# Antibody Fv mutants against a DUF4878 domain-containing protein

Target, a DUF4878 domain-containing protein from Bacteroidota: MKKTGFFALCILIMAASCSRQQNPTGIARDFLQAFFSSDYQQAREYAAPELFEILDQTQAILDSLEEVEYEEVKSYLSAINITVEDPEEVTKDTVRLRYRVEFSRLPEPGESTLSLRKIKGTWKVYALD

Starting binder, with heavy (HC) and light (LC) chains each numbered sequentially: VH: QVQLQESGPGLVKPSETLSLTCTVSGFSVSDAPWHWVRQAPGKGLEWLGVIYIFGGTFYNTPFTSRLTISVDTSKNQFSLKLSSVTAADTAVYYCARRNKDGIQHWGQGTLVTVSS VL: EIVLTQSPDFQSVTPKEKVTITCRASQSVSNKLHWYQQKPDQSPKLLIKHASTLLSGIPSRFSGSGSGTDFTLTINSLEAEDAATYYCQQRSGLTRTFGQGTKLEIK

Computed backbone of the complex, before any changes:
Amino acid sequence: MKKTGFFALCILIMAASCSRQQNPTGIARDFLQAFFSSDYQQAREYAAPELFEILDQTQAILDSLEEVEYEEVKSYLSAINITVEDPEEVTKDTVRLRYRVEFSRLPEPGESTLSLRKIKGTWKVYALD
Amino acid sequence: QVQLQESGPGLVKPSETLSLTCTVSGFSVSDAPWHWVRQAPGKGLEWLGVIYIFGGTFYNTPFTSRLTISVDTSKNQFSLKLSSVTAADTAVYYCARRNKDGIQHWGQGTLVTVSS
Amino acid sequence: EIVLTQSPDFQSVTPKEKVTITCRASQSVSNKLHWYQQKPDQSPKLLIKHASTLLSGIPSRFSGSGSGTDFTLTINSLEAEDAATYYCQQRSGLTRTFGQGTKLEIK
Repeated sequence: MKKTGFFALCILIMAASCSRQQNPTGIARDFLQAFFSSDYQQAREYAAPELFEILDQTQAILDSLEEVEYEEVKSYLSAINITVEDPEEVTKDTVRLRYRVEFSRLPEPGESTLSLRKIKGTWKVYALD
Repeated sequence: QVQLQESGPGLVKPSETLSLTCTVSGFSVSDAPWHWVRQAPGKGLEWLGVIYIFGGTFYNTPFTSRLTISVDTSKNQFSLKLSSVTAADTAVYYCARRNKDGIQHWGQGTLVTVSS
Repeated sequence: EIVLTQSPDFQSVTPKEKVTITCRASQSVSNKLHWYQQKPDQSPKLLIKHASTLLSGIPSRFSGSGSGTDFTLTINSLEAEDAATYYCQQRSGLTRTFGQGTKLEIK
């Protein structure tokens, strides 16, 4: 009885993890959260190779900030809100979706489109527009 | 391969709002801090302000009450609005991108004349 | 506000001579001072970052020195193509300022 319940719970956790990896909306939200929080190392986990140079260049800009400048930039990142719309299928392996990013210290949200493609069964972000 | 192009009216009447747009190609407007710098005819460079990828802005002190820099991610553009202009605001206006070294990629500049 | 004062405002110079341009800050900017070159009818070009670090592709005849409030740009053997206006720029905080510029002309 306890072993059966334990196995069922482990199976459900595994299924949720697999479902998220096959869900482009979840990957998009995770990427956007990392990217707009300036966590480009974490954002890379959700990105296709097409974005690696951009993420590296953006990280280099962040690393070049003076301490007072860096602290002021970080103060805008403390409370971001990501909204991702339903994906639009472009091909069976490619989707596009609209997103909105809100920063607590800014009056208007940023809005744009994110493109993902499937690589070896996993969705990855390949373009940020 | 970053390319920047300023656009907007070349003539603005005193007391009105000067409005310019910088169109970015080759990079996303979300990828770097973006600057506005101006140069009055025969005069030196004057830094106006910067907008960061998250939308936060910092302005040169004399302009804090008149200047707004904003970004439009859907059009890959960022913009400048300068209110209550006078003849002293006549200048060539540059948009520019920062990289790790400094302000490195500049547009060609656009002349804005403030005159009746 | 940090004010940058350059000297001289204008200098007529002979090719192959050494040229020195100074920039004085109204308060310390540590090494957070950059030098830009602007040729007639062109956009500015970054030459030197952080007072003394020469950017890739800039000729070695250009050098920069200084820290705190007093900075110098040196052109060790002037060439005709170096006729331009030179600006110092500070980035010691959230804002930037430029010096008023130094125009070099060839005699």

Every structure and outcome here reflects a computational prediction, not a laboratory measurement.

## Arginine in place of LC Lys32

LC Lys32, in CDR-L1, lies against target Glu66 and forms a salt bridge with it. Does arginine here strengthen or weaken the predicted complex?

Result: Weakens it greatly, leaving no reliable pose. Arginine keeps the positive charge, so lysine's shape probably matters too. The starting design remains the incumbent.

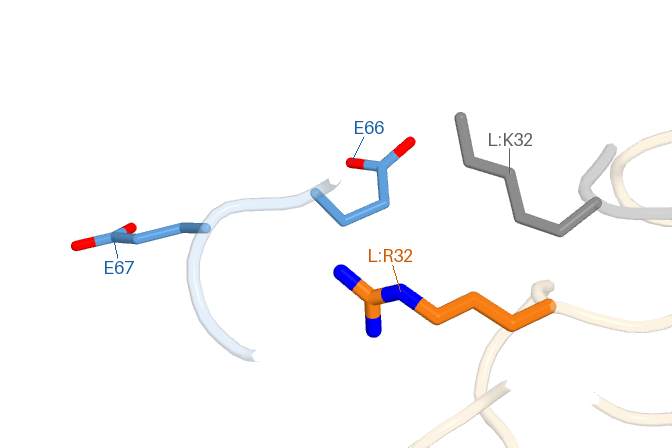
Arginine (orange) in place of LC Lys32 (gray), with target Glu66 and Glu67 (blue). Each close-up shows one of several predicted models, with close polar atoms joined by dashes; the description keeps to bonds found in a majority of the models.

## Glycine in place of HC Pro33, tyrosine in place of HC Asn99

HC Pro33 (CDR-H1) rests on target Ile61, which HC Asn99 (CDR-H3) only grazes. Do glycine and tyrosine, respectively, make the association less stable?

Result: Yes, predicted stability falls sharply, and the mutant cannot be confidently placed. Lost proline packing or added tyrosine bulk could be responsible.

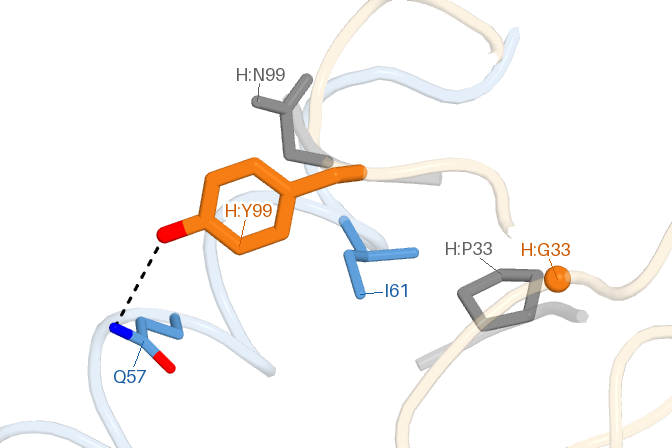
Glycine at HC 33 and tyrosine at HC 99, with target Gln57 and Ile61.

## Tyrosine in place of LC Lys32

Say we put tyrosine where LC Lys32 pairs with target Glu66. Gain, loss, or no real change in predicted binding?

Result: A large loss, with no dependable pose. A neutral ring is presumably a poor substitute for a charged amine beside glutamate.

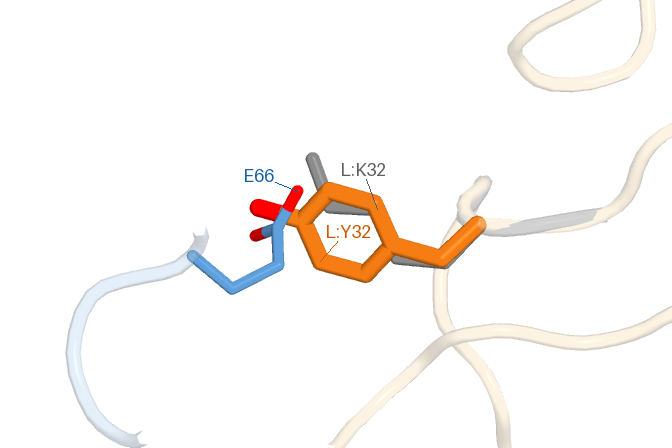
Tyrosine at LC 32, overlaid on the incumbent's pose, with target Glu66.

## Arginine in place of HC Phe54

HC Phe54, in CDR-H2, nestles among target Val73, Tyr76, Leu77 and Phe103. Does arginine here strengthen or weaken the modelled complex?

Result: Weakens it severely, and no convincing arrangement emerges. Burying a charge among these hydrophobic side chains is likely costly.

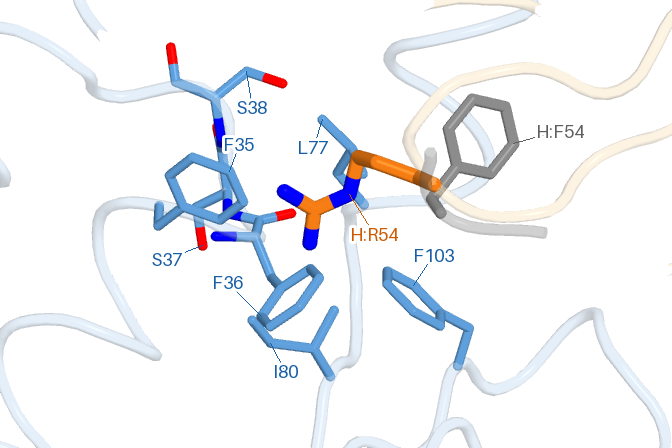
Arginine at HC 54, overlaid on the incumbent's pose, with target Phe35, Phe36, Leu77 and Phe103.

## Lysine in place of LC Arg96

LC Arg96, in CDR-L3, forms a salt bridge with target Glu69. Does lysine here make the association less stable?

Result: No, the predicted association becomes far more stable, and this mutant becomes the incumbent. Lysine keeps the bridge. HC Ile53 gains a backbone hydrogen bond to target Tyr76, HC Phe54 trades target Val73 for Phe35, and CDR-H1 loses contacts with target Gln57 and Thr58. The smaller charged group may let the whole interface settle differently.

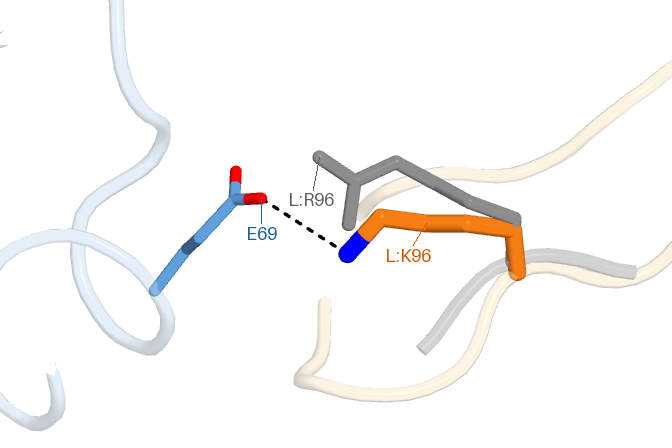
Lysine at LC 96, with target Glu69 and the earlier binder overlaid on the mutant's pose.

## Histidine in place of HC Arg98, proline in place of LC Arg91

HC Arg98 (CDR-H3) hydrogen-bonds to the target's Ser64 backbone and touches its Leu65, while LC Arg91 (CDR-L3) brushes target Glu66. Say we introduce histidine and proline, respectively. Gain, loss, or no real change?

Result: A loss of predicted binding. Histidine only skims target Ile61 and Leu65, and proline stays marginal at Glu66. Losing the hydrogen bond or positive charge near an acidic surface may explain it, though neither mutation is isolated.

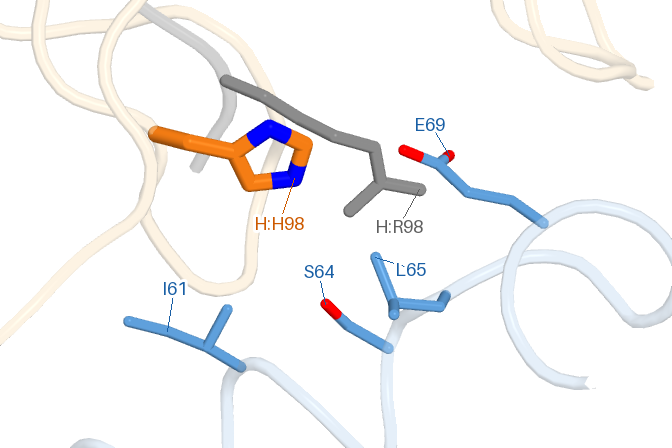
Histidine at HC 98, with target Ile61, Ser64, Leu65 and Glu69.

## Methionine in place of LC Lys32

LC Lys32 still packs and pairs with target Glu66. Does methionine here strengthen or weaken the computed complex?

Result: Weakens it greatly, with no trustworthy placement. Methionine is similarly slender but uncharged. Taken with arginine and tyrosine, it suggests that the site needs both lysine's charge and its shape.

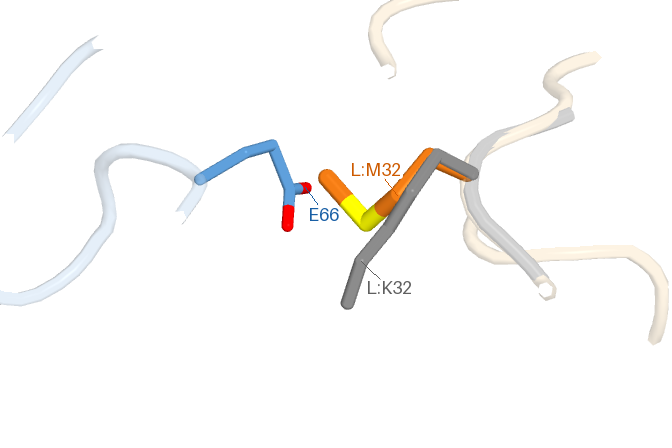
Methionine at LC 32, overlaid on the incumbent's pose, with target Glu66.

## Glycine in place of HC Asp31, valine in place of HC Tyr52

HC Asp31 (CDR-H1) grazes target Ile61. HC Tyr52 (CDR-H2) contacts target Leu65 and Val73 and hydrogen-bonds to Glu69. Do glycine and valine, respectively, make the association less stable?

Result: No, predicted stability rises, and both mutations join the incumbent. Glycine makes only glancing contact, and valine retains just target Leu65. HC Ile53 now reaches target Thr58 and Val73, and HC Phe58 reaches target Glu69. Smaller side chains may let these neighbours approach, and removing an acid may ease repulsion. Either mutation could be responsible.

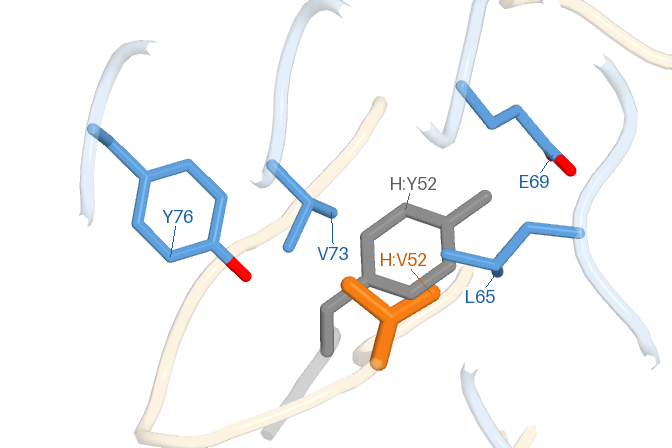
Valine at HC 52, with target Leu65, Glu69, Val73 and Tyr76.

## Tryptophan in place of HC Phe54, histidine in place of HC Phe58

In CDR-H2, HC Phe54 sits among target Phe35, Phe36, Leu77 and Phe103, while HC Phe58 lies along target Glu69 and Glu72. Say we introduce tryptophan and histidine, respectively. Gain, loss, or no real change?

Result: A large loss of predicted binding. Tryptophan keeps the same partners, but histidine retains only target Glu72, and HC Arg98 loses its hydrogen bond to target Ser64. Crowding by tryptophan and poorer packing by histidine are both plausible causes.

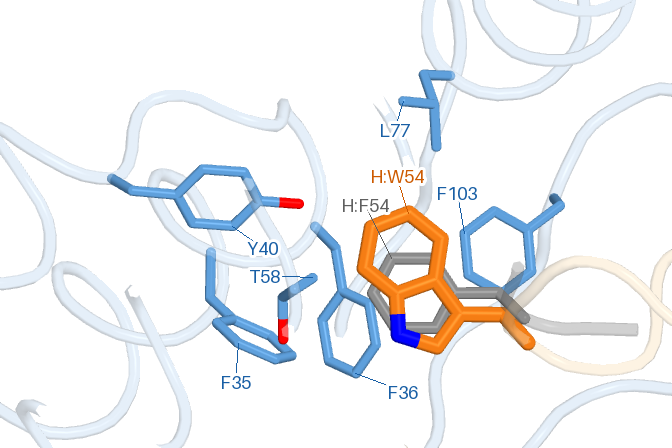
Tryptophan at HC 54, with target Phe35, Phe36, Leu77 and Phe103.

## Asparagine in place of LC Leu94

LC Leu94, in CDR-L3, leans on target Val68 and Glu69. Does asparagine here strengthen or weaken the predicted complex?

Result: Weakens it drastically, leaving the pose uncertain. A polar amide probably cannot replace leucine's nonpolar packing against this helix.

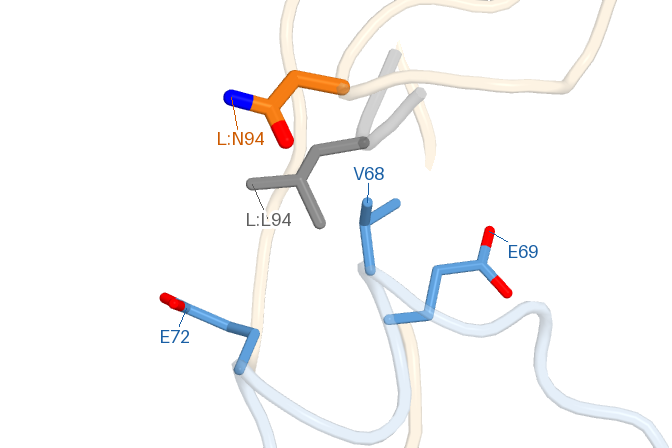
Asparagine at LC 94, with target Val68, Glu69 and Glu72.

## Tyrosine in place of HC Arg98

HC Arg98 hydrogen-bonds to the target's Ser64 backbone and forms a salt bridge with its Glu69. Does tyrosine here make the association less stable?

Result: Yes, the modelled association is much less stable. Tyrosine instead touches and hydrogen-bonds to target Glu66, while HC Pro33 and Val52 lose their respective contacts with target Ile61 and Leu65. As with histidine, a ring seems unable to reproduce arginine's reach and charge.

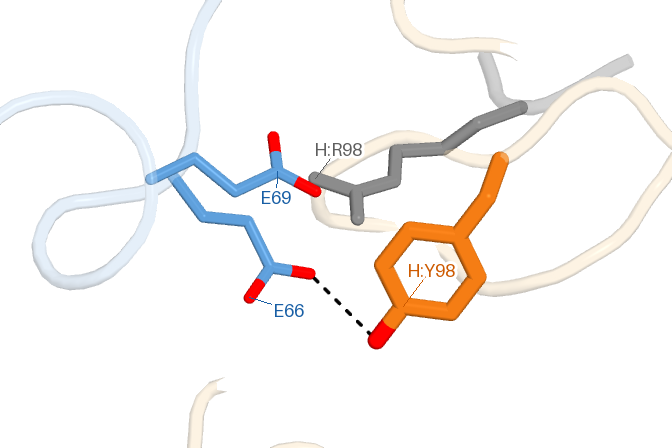
Tyrosine at HC 98, with target Glu66 and Glu69 and the earlier binder overlaid on the mutant's pose.

## Glutamate in place of HC Gly55

HC Gly55, in CDR-H2, just brushes target Leu106. Say we put glutamate there. Gain, loss, or no real change in predicted binding?

Result: A loss. Glutamate finds no steady partner, the binder shifts, and HC Phe54 loses target Phe36 and Leu77. A charged side chain here may disturb the loop's fit against the hydrophobic patch.

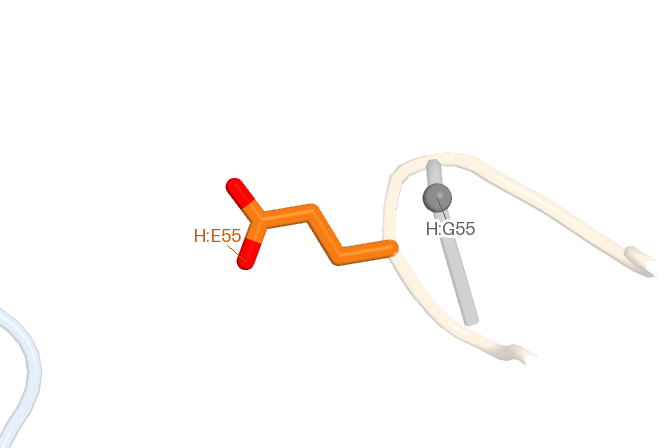
Glutamate at HC 55, with the earlier binder overlaid on the mutant's pose and no target residue near enough to draw.

## Valine in place of HC Ile53, isoleucine in place of LC Leu94

HC Ile53 (CDR-H2) contacts target Thr58 and Val73 and makes a backbone hydrogen bond to Tyr76. LC Leu94 rests on target Val68 and Glu69. Do valine and isoleucine, respectively, strengthen or weaken the predicted complex?

Result: They weaken it. Valine exchanges target Thr58 for Leu62, and the other contacts persist. This small difference does not explain the decline or implicate either mutation.

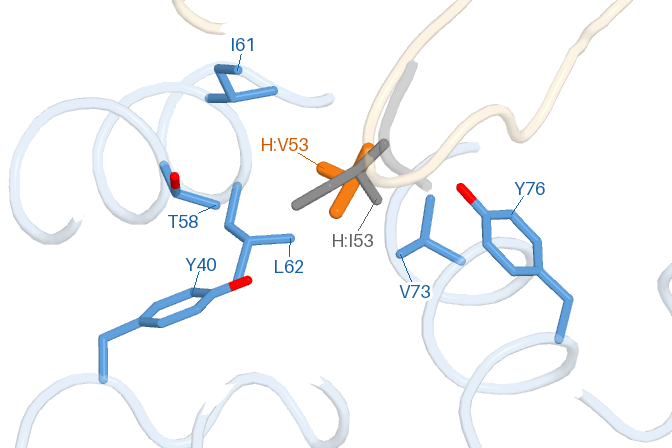
Valine at HC 53, with target Thr58, Leu62, Val73 and Tyr76.

## Isoleucine in place of HC Gly56

HC Gly56, in CDR-H2, scarcely reaches target Tyr76 and Leu106. Does isoleucine here make the association less stable?

Result: No, the predicted association becomes more stable, and the mutation is kept. Isoleucine packs against target Val73 and Tyr76, and LC His50 gains a hydrogen bond to target Glu66. HC Ile53 gives up its previous contacts for target Ile61. Covering more of the helix's hydrophobic face probably outweighs those losses.

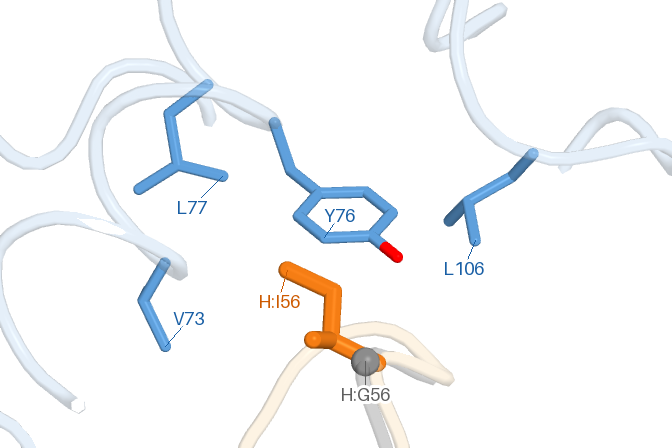
Isoleucine at HC 56, with target Val73, Tyr76, Leu77 and Leu106.

## What the predictions favor

The best design carries lysine in place of LC Arg96, glycine in place of HC Asp31, valine in place of HC Tyr52 and isoleucine in place of HC Gly56. It ranks far above the start, with a confidently predicted interface.

Its sequence: VH: QVQLQESGPGLVKPSETLSLTCTVSGFSVSGAPWHWVRQAPGKGLEWLGVIVIFGITFYNTPFTSRLTISVDTSKNQFSLKLSSVTAADTAVYYCARRNKDGIQHWGQGTLVTVSS VL: EIVLTQSPDFQSVTPKEKVTITCRASQSVSNKLHWYQQKPDQSPKLLIKHASTLLSGIPSRFSGSGSGTDFTLTINSLEAEDAATYYCQQRSGLTKTFGQGTKLEIK

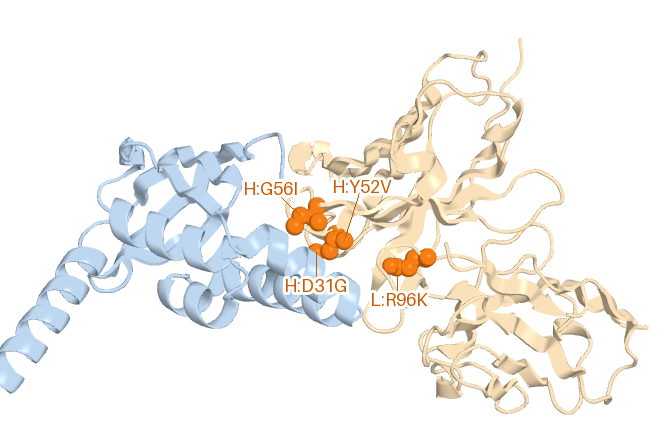
The final complex, with the target pale blue, the binder pale orange and side chains that differ from the start as orange spheres.

At the target's acidic Glu66 and Glu69, the predictions favor particular positive side chains: LC Lys32 and Arg91 for the first, LC Lys96 and HC Arg98 for the second. Charge alone is insufficient, since lysine far outranks arginine at both LC 32 and LC 96.

Elsewhere they favor closely fitted nonpolar side chains. HC Phe54 sits among target Phe35, Phe36, Leu77 and Phe103. HC Ile56, HC Phe58 and LC Leu94 cover the target helix from Val68 to Tyr76, while HC Pro33, Val52 and Ile53 cover target Ile61 and Leu65.

The predictions argue against arginine at HC 54, glutamate at HC 55, a polar amide at LC 94, and removing the charge at LC 32 or HC 98. Glycine at HC 33, valine at HC 53, tryptophan at HC 54 and histidine at HC 58 also warrant caution, although each appears only alongside another mutation.